The target is a transcriptional antiterminator from Thermoanaerobacter, or possibly one domain of it.

Target sequence: MYRVIKVLNNNVCMAKDDKNVECIVVGKGIGFGKRPGDIIEEDKLEKIFYVQEDVNKIKFSELMEKIRGDVIGIAEEIIAMAERIKSKKLNEHIHIALADHIAFAIERINMGIEIKTLLI

Starting minibinder sequence: SSEEAEEAFEEQVKKASEFFGDEEEAEELVKDIFKTLKPLFKDFFGDFDDDDDDDDDEELVFQLVQKIIELIINFF

In silico complex, binder last:
Amino acid sequence: MYRVIKVLNNNVCMAKDDKNVECIVVGKGIGFGKRPGDIIEEDKLEKIFYVQEDVNKIKFSELMEKIRGDVIGIAEEIIAMAERIKSKKLNEHIHIALADHIAFAIERINMGIEIKTLLI
Amino acid sequence: SSEEAEEAFEEQVKKASEFFGDEEEAEELVKDIFKTLKPLFKDFFGDFDDDDDDDDDEELVFQLVQKIIELIINFF
Repeated sequence: MYRVIKVLNNNVCMAKDDKNVECIVVGKGIGFGKRPGDIIEEDKLEKIFYVQEDVNKIKFSELMEKIRGDVIGIAEEIIAMAERIKSKKLNEHIHIALADHIAFAIERINMGIEIKTLLI
Repeated sequence: SSEEAEEAFEEQVKKASEFFGDEEEAEELVKDIFKTLKPLFKDFFGDFDDDDDDDDDEELVFQLVQKIIELIINFF
């Protein structure tokens, strides 16, 4: 049984399992209409991710503070798709690196718009 | 332009298919990455009409997808 901590997007949630261990759950519609404290519908569950290394737990916690939850959710969806196709796990650090790259790209685009405005 | 976008997409599929070994699966992955990113860019860019250089936003999205594919390949 998995209990929602935070909905990242319609398809991704942060949750806790029966041992009170934090995880990321991915599945089509798994976060839709959910709130913190709700129970995850296990028939929608496609993938569960547990952060194994302690250094990455700290980094992921910091990521959650600086980056929007929907950006992190999108990164997790992409990771799940790639792992399914290759039938192999990606290096755990991708959960941090991919979200950072997406957030950085959005920031670059925003800075590009500001630079254009100043040069007019 | 749509020609430059189509060429960039095909190059991304080619790069992915060289790693995954299946062009159909690689194409599906690249398409699904674009679909997954699409709501993000609507939210961040707003809805006002862009000027005659709409290609700038499209190119930035293609650059991001290329980097995502490179990250995926490097982290396997």

All structures and binding effects described here are computed predictions, not experimental measurements.

The first round tries I68K+F76M, and the modelled interface deteriorates sharply. In the starting design, our first baseline, binder Ile68 sits on helix 3 against the target's Ile78, Leu98 and Ile102. Binder Phe76, at the chain's end, rests on target Ala82, Lys86, Lys88, Lys89 and Leu90. The variant has no reliable placement. Burying a lysine among hydrocarbon side chains is a plausible cause, though the loss of the ring may also count.

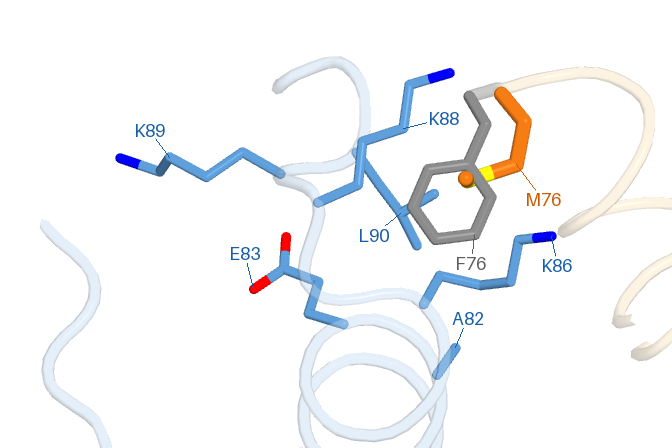
F76M beside target Ala82, Lys86 and Leu90, with the old side chain gray, the new one orange and target residues blue. Here and below, any dashes link polar atoms that lie close in one sampled model; only those that persist from model to model count as bonds in the text.

With E25F+L64I, the design ranks far worse. Binder Glu25 on helix 2 lies against target Ile85, and binder Leu64 on helix 3 against target Ile102 and Ala105. Both replacements are hydrophobic, yet no dependable complex emerges. Isoleucine branches closer to the backbone than leucine and may fit less well, but the contacts cannot settle the cause.

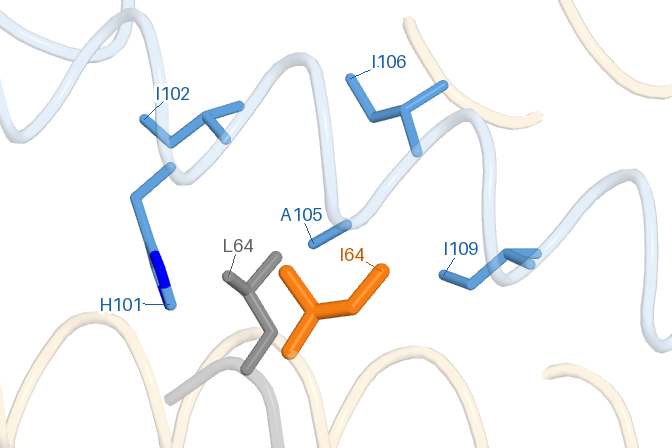
L64I with target Ile102, Ala105 and Ile106.

F75M+F76Q leaves the ranking about level. Binder Phe75, on helix 3, originally touches target Asn91, His93, Ile94 and Ala97, and its backbone hydrogen-bonds to that of Asn91. The variant binds in a different modelled pose, with Met75 on target Ile106 and Gln76 grazing target Asn110. The tie therefore says little about whether the original sites accept these residues, and the baseline stays.

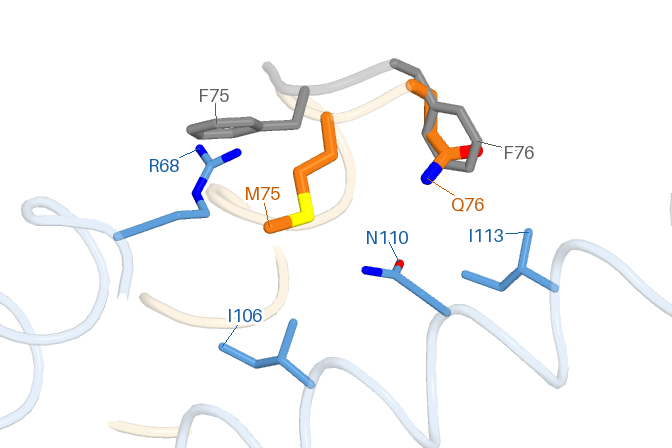
F75M+F76Q with target Ile106 and Asn110, the old binder superimposed on the new pose.

The predicted effect of F20Y+D32R+I72M+F76L is negative. In the baseline, binder Phe20 on helix 1 covers target Ile85 and Lys86, Asp32 on helix 2 meets target Met81, and Ile72 on helix 3 meets target Ala82. Together with Phe76, they surround one stretch of target helix. Changing their size or charge may disturb that fit, but the variant's position is too uncertain to say how.

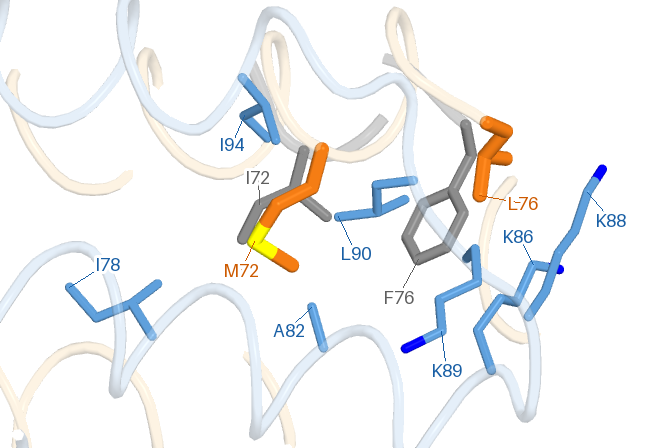
F76L and I72M with target Ala82, Lys86 and Leu90.

Next comes F20Q+E25V, which ranks far worse. Both binder positions touch target Ile85 in the baseline, and the variant finds no trustworthy pose. Polar glutamine is probably a poor substitute for a ring lying on isoleucine. However, this is also another setback involving Glu25, so either substitution could be responsible.

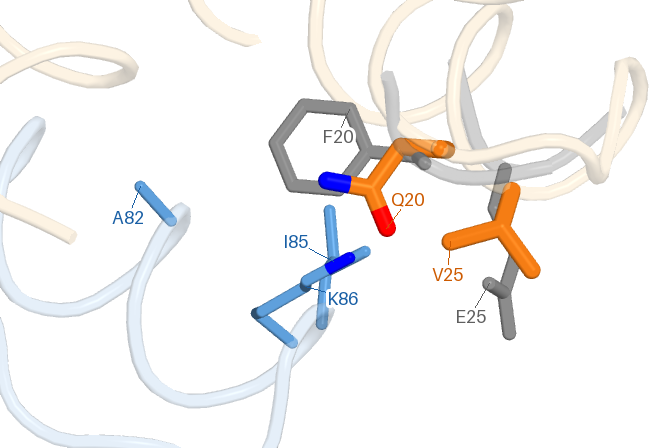
F20Q+E25V with target Ala82, Ile85 and Lys86, the variant superimposed on the earlier pose.

Under F45V+L60T, the modelled interface improves. Binder Phe45, in the loop after helix 2, and Leu60, on helix 3, both lean on target Ile109. Thr60 keeps that contact, while Val45 makes no lasting one. Meanwhile binder Leu37 reaches target Ile78 and Ile102, and binder Phe41 reaches target Ile106. The smaller side chains may let helix 2 settle closer. This pair enters the baseline.

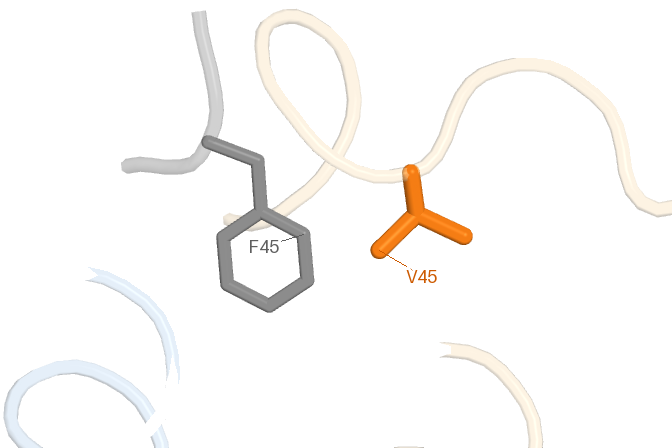
F45V with the old binder superimposed on the new pose and no target residue near enough to draw.

The round with I33T+F41I+D57A+L71H has a negative predicted effect. On binder helix 2, Thr33 still touches target Ile78, and Ile41 still touches Ile106 and Ile109. On helix 3, position 57 has no steady target contact either way, while His71 keeps target His101 but loses Leu98. A new salt bridge from binder Asp43 to target Arg68 is not enough to compensate. Placing more polar residues on the target's hydrophobic face may be the cost.

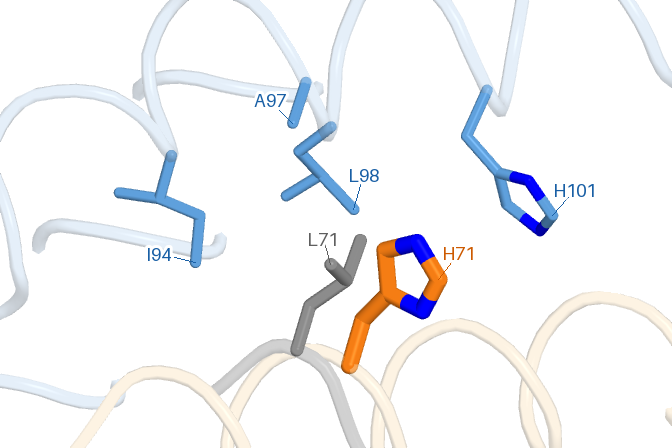
L71H with target Ala97, Leu98 and His101.

L71F+F76Y produces no appreciable change in rank. Binder Phe71 keeps target Leu98 and His101 and adds Ala97 and Ile120. Binder Tyr76 keeps most of the old ring's neighbours and hydrogen-bonds to the backbone of target Ala82. Binder Glu28 and Asp32 gain salt bridges to target Arg84, but binder Phe19 lets go of target Lys86, and Phe20 of Ile85. Gains and losses appear to cancel, and the pair is not kept.

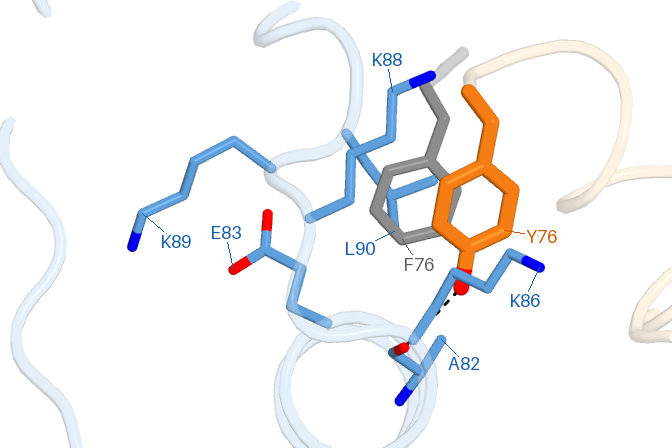
F76Y with target Ala82, Lys86, Lys88 and Leu90.

The design carrying F19I+L29F ranks better. On binder helix 1, Ile19 preserves the packing and the backbone hydrogen bond that Phe19 makes with target Lys86. On helix 2, Phe29 covers target Met81 and Ile85 as leucine does, and extends to Ala82. Alanine's tiny side chain leaves room that a ring can fill, which is a likely explanation, although the substitutions are not tested apart. Both are carried forward.

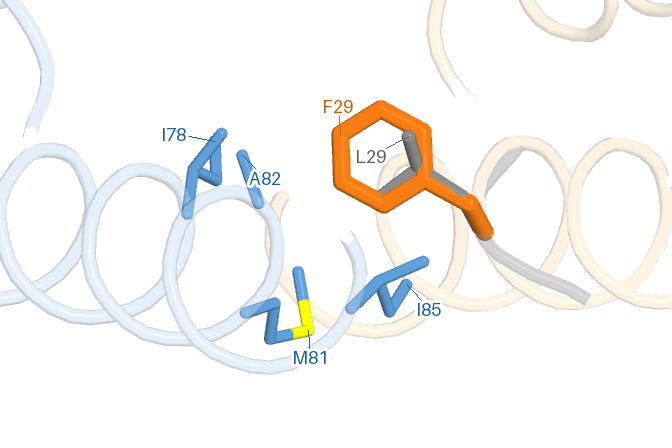
L29F with target Ile78, Met81, Ala82 and Ile85.

For F41L+F44Y, both on binder helix 2, the predicted effect is neutral. Leu41 only brushes target Ile106 and Ile109, where phenylalanine packs more fully. Tyr44 lies on target Asn110, just as Phe44 does in this baseline, and its hydroxyl finds no partner on the target. Small gains and losses elsewhere seem to balance, so the baseline is unchanged.

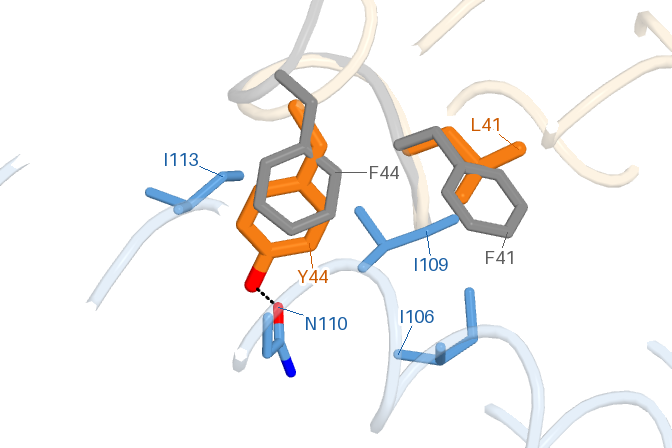
F44Y and F41L with target Ile106, Ile109 and Asn110.

After L37M+F75M, the modelled interface deteriorates greatly and the pose shifts. Binder Met37 on helix 2 keeps target Ile102 but trades Ile78 for His101. Binder Met75 leaves the target's Asn91 region, including its backbone hydrogen bond, for Ile74 and Ile106. Binder Ile19 also stops packing against target Lys86. Both variants containing Met75 move on the target, suggesting that methionine holds this end poorly, though the earlier one loses no rank.

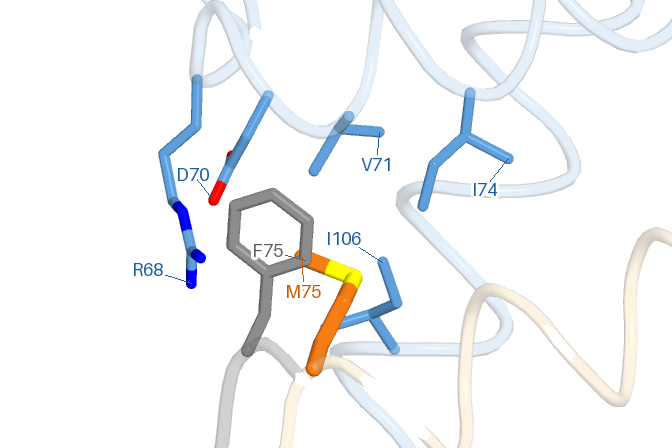
F75M with target Val71, Ile74 and Ile106, the old binder superimposed on the new pose.

E4M+T36L+D43K+F75N has a positive predicted effect. Binder position 4, on helix 1, remains without steady target contact. On helix 2, Leu36 keeps target Ile74 and Glu77 and exchanges Ile78 for Met81. Lys43 forms a salt bridge with target Asp70, which the starting design confronts with the like charge of Asp43. Binder Asn75 retains the backbone bond to target Asn91 and adds a hydrogen bond to His93, so this site evidently does not require a ring. Better charge matching and a more hydrophobic position 36 may both help, and the whole set joins the baseline.

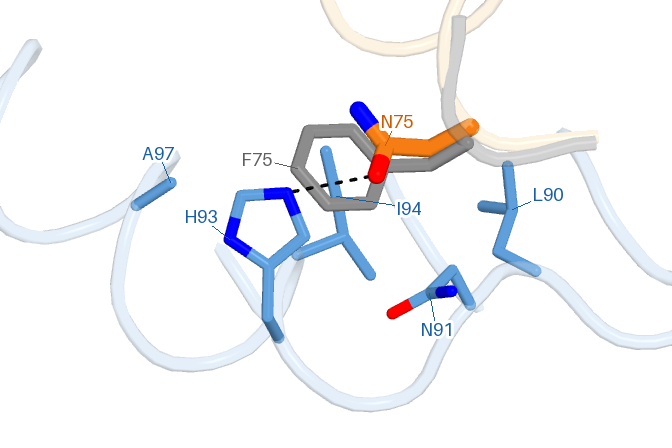
F75N with target Asn91, His93 and Ile94.

With L40R+D47W+I68F+N75Q, the predicted effect is strongly negative. Binder Leu40 on helix 2 nestles among target Asp70, Val71, Ile74 and Ile106. Arg40 keeps only Ile74 and turns to form a salt bridge with target Glu77. Binder Phe68 retains target Ile78 and Leu98 and adds Ile102, Gln75 loses the bond to target His93, and Trp47 in the loop makes no steady contact. Vacating the hydrophobic site at position 40 is a likely cost, and crowding by Phe68 a possible one.

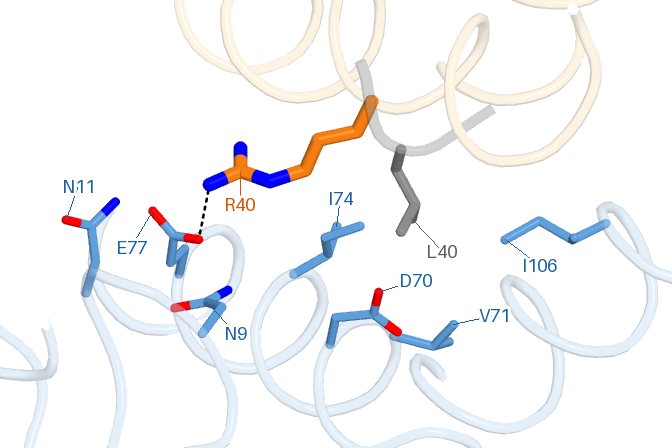
L40R with target Val71, Ile74, Glu77 and Ile106.

D47W+D51V ranks about the same as the baseline and is not adopted. Neither of these binder loop aspartates has a steady target contact. Trp47 now reaches target Ile113, while Val51 stays uninvolved. Extra hydrophobic surface here seems to add little, and the result suggests that Trp47 is not the main problem in the previous round.

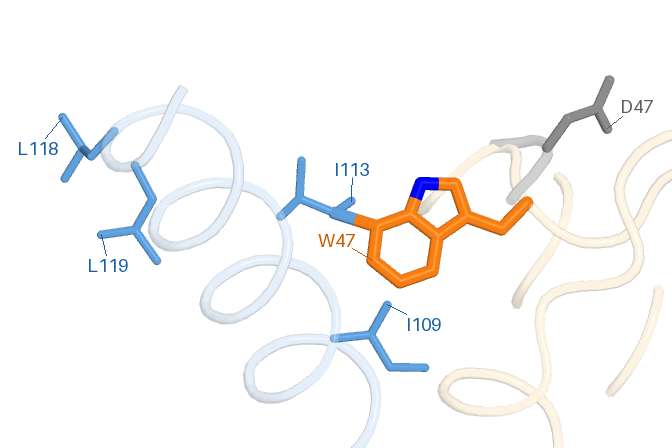
D47W with target Ile109, Ile113, Leu118 and Leu119.

The modelled interface improves with F41L+F44Y+G46P+K67E. Binder Leu41 again only skims target Ile106 and Ile109. Binder Phe44 sits among target Arg68, Asp70, Val71 and Ile106 in this baseline, and Tyr44 keeps them while adding a hydrogen bond to Asp70 and a backbone hydrogen bond to Asn110. Pro46 lightly touches target Asn110 and Ile113 and may stiffen the binder's loop. On helix 3, Glu67 stays on target His101, now hydrogen-bonds to it, and forms a salt bridge with target Arg108.

Because F41L+F44Y alone is neutral on an earlier baseline, the gain could come from Glu67, Pro46 or the new setting of Tyr44. All these substitutions are retained.

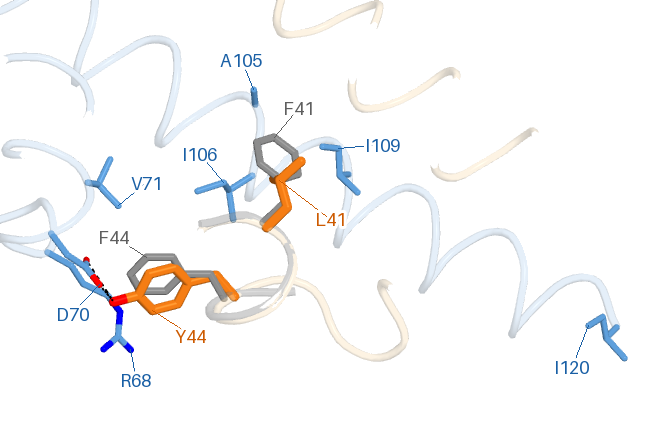
F44Y and F41L with target Arg68, Asp70, Val71, Ile106 and Ile109.

Y44W+I68R ranks much worse. Binder Trp44 preserves tyrosine's hydrogen bonds and most of its packing, losing target Val71. Binder Arg68 gives up target Ile78 and hydrogen-bonds to His101, while binder Glu67 loses its hold on that histidine. As with Lys68 in the first round, a positive charge at this hydrophobic site is the likelier cause, although neither is tested alone.

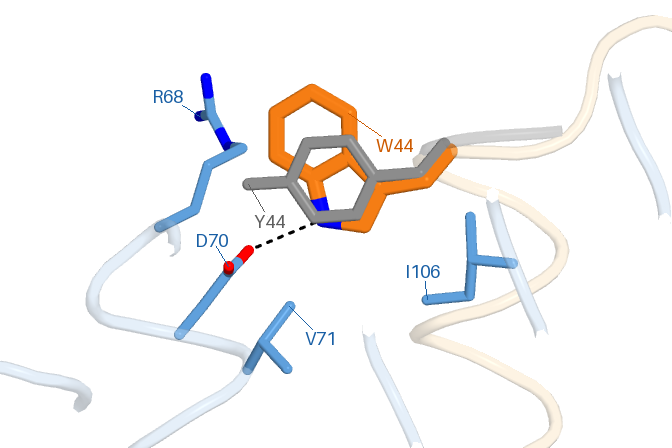
Y44W with target Arg68, Asp70, Val71 and Ile106.

L41A+L71A brings a large deterioration of the modelled interface. Binder Ala41 loses even leucine's light touch on target Ile106 and Ile109. Binder Ala71 still meets target His101 but cannot reach Leu98, and binder Ile72 loses target Leu90. The short side chains probably leave gaps. His71 also loses Leu98 and ranks worse, whereas Phe71 keeps it and ties, hinting that this contact matters.

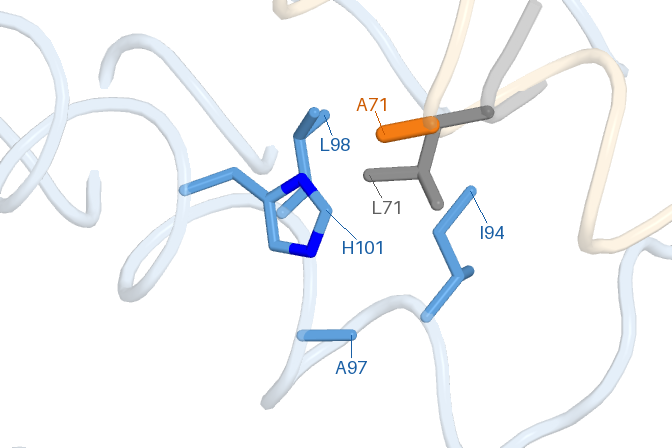
L71A with target Ala97, Leu98 and His101.

For F29L+V45Q, the predicted effect is negative. Binder Phe29 spans target Ile78, Met81, Ala82 and Ile85, but leucine reaches only Met81 and Ile85. Binder Gln45 keeps the contact that Val45 now makes with target Ile109 and adds Ile113, though its polar amide is a doubtful match for isoleucines. Together with the earlier gain from F19I+L29F, this supports a ring at position 29 without proving it.

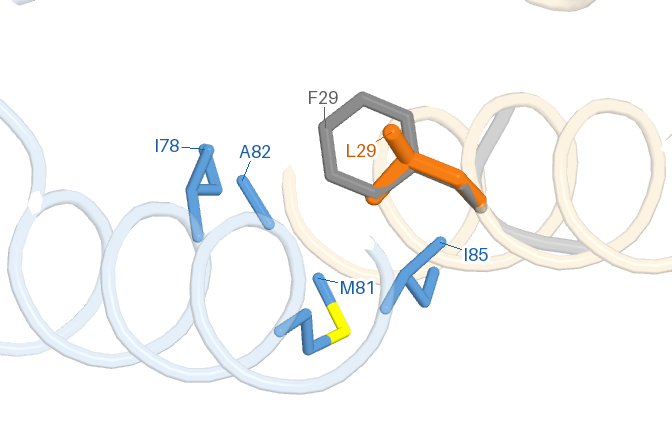
F29L with target Ile78, Met81, Ala82 and Ile85.

The best design is therefore the baseline established by F41L+F44Y+G46P+K67E, which also carries F45V+L60T, F19I+L29F and E4M+T36L+D43K+F75N. It ranks far better than the start, and its interface is predicted with confidence.

Final sequence: SSEMAEEAFEEQVKKASEIFGDEEEAEEFVKDIFKLLKPLLKKYVPDFDDDDDDDDDEETVFQLVQEIIELIINNF

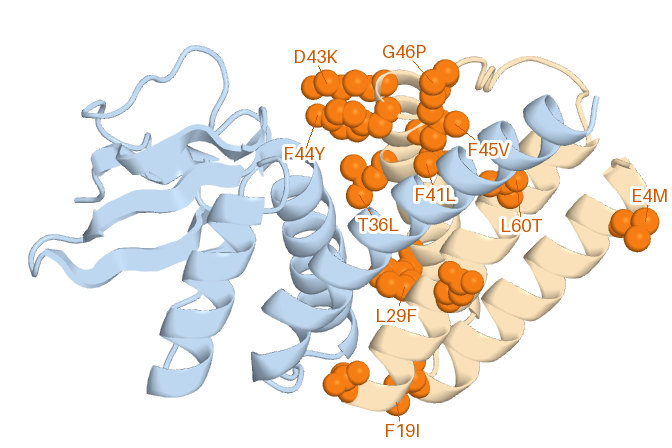
The whole final complex, with the target pale blue, the binder pale orange and side chains that differ from the start as orange spheres.

For this target, the predictions favor a well-filled hydrophobic centre. Binder Ile68 covers target Ile78, Leu98 and Ile102, with Leu71 or a similarly substantial nonpolar residue beside it on Leu98. Binder Leu36 and Leu40 cover target Ile74, and Leu40 extends to Val71 and Ile106. Binder Phe20, Phe29, Ile72 and an aromatic residue at 76 gather around target Ala82. Near target Ile109, the smaller Val45 and Thr60 are preferred as a pair.

At the edges, the predictions favor matched polar groups: binder Lys43 and Tyr44 at target Asp70, Glu67 at target His101 and Arg108, and Asn75 with its backbone bonded to target Asn91. They weigh against positive charges at binder positions 40 and 68, trimming 41 and 71 to alanine together, hydrophobic replacements for Glu25, and Met75, which accompanies a changed pose. Since every substitution is tested in company, these position-by-position preferences remain inferences.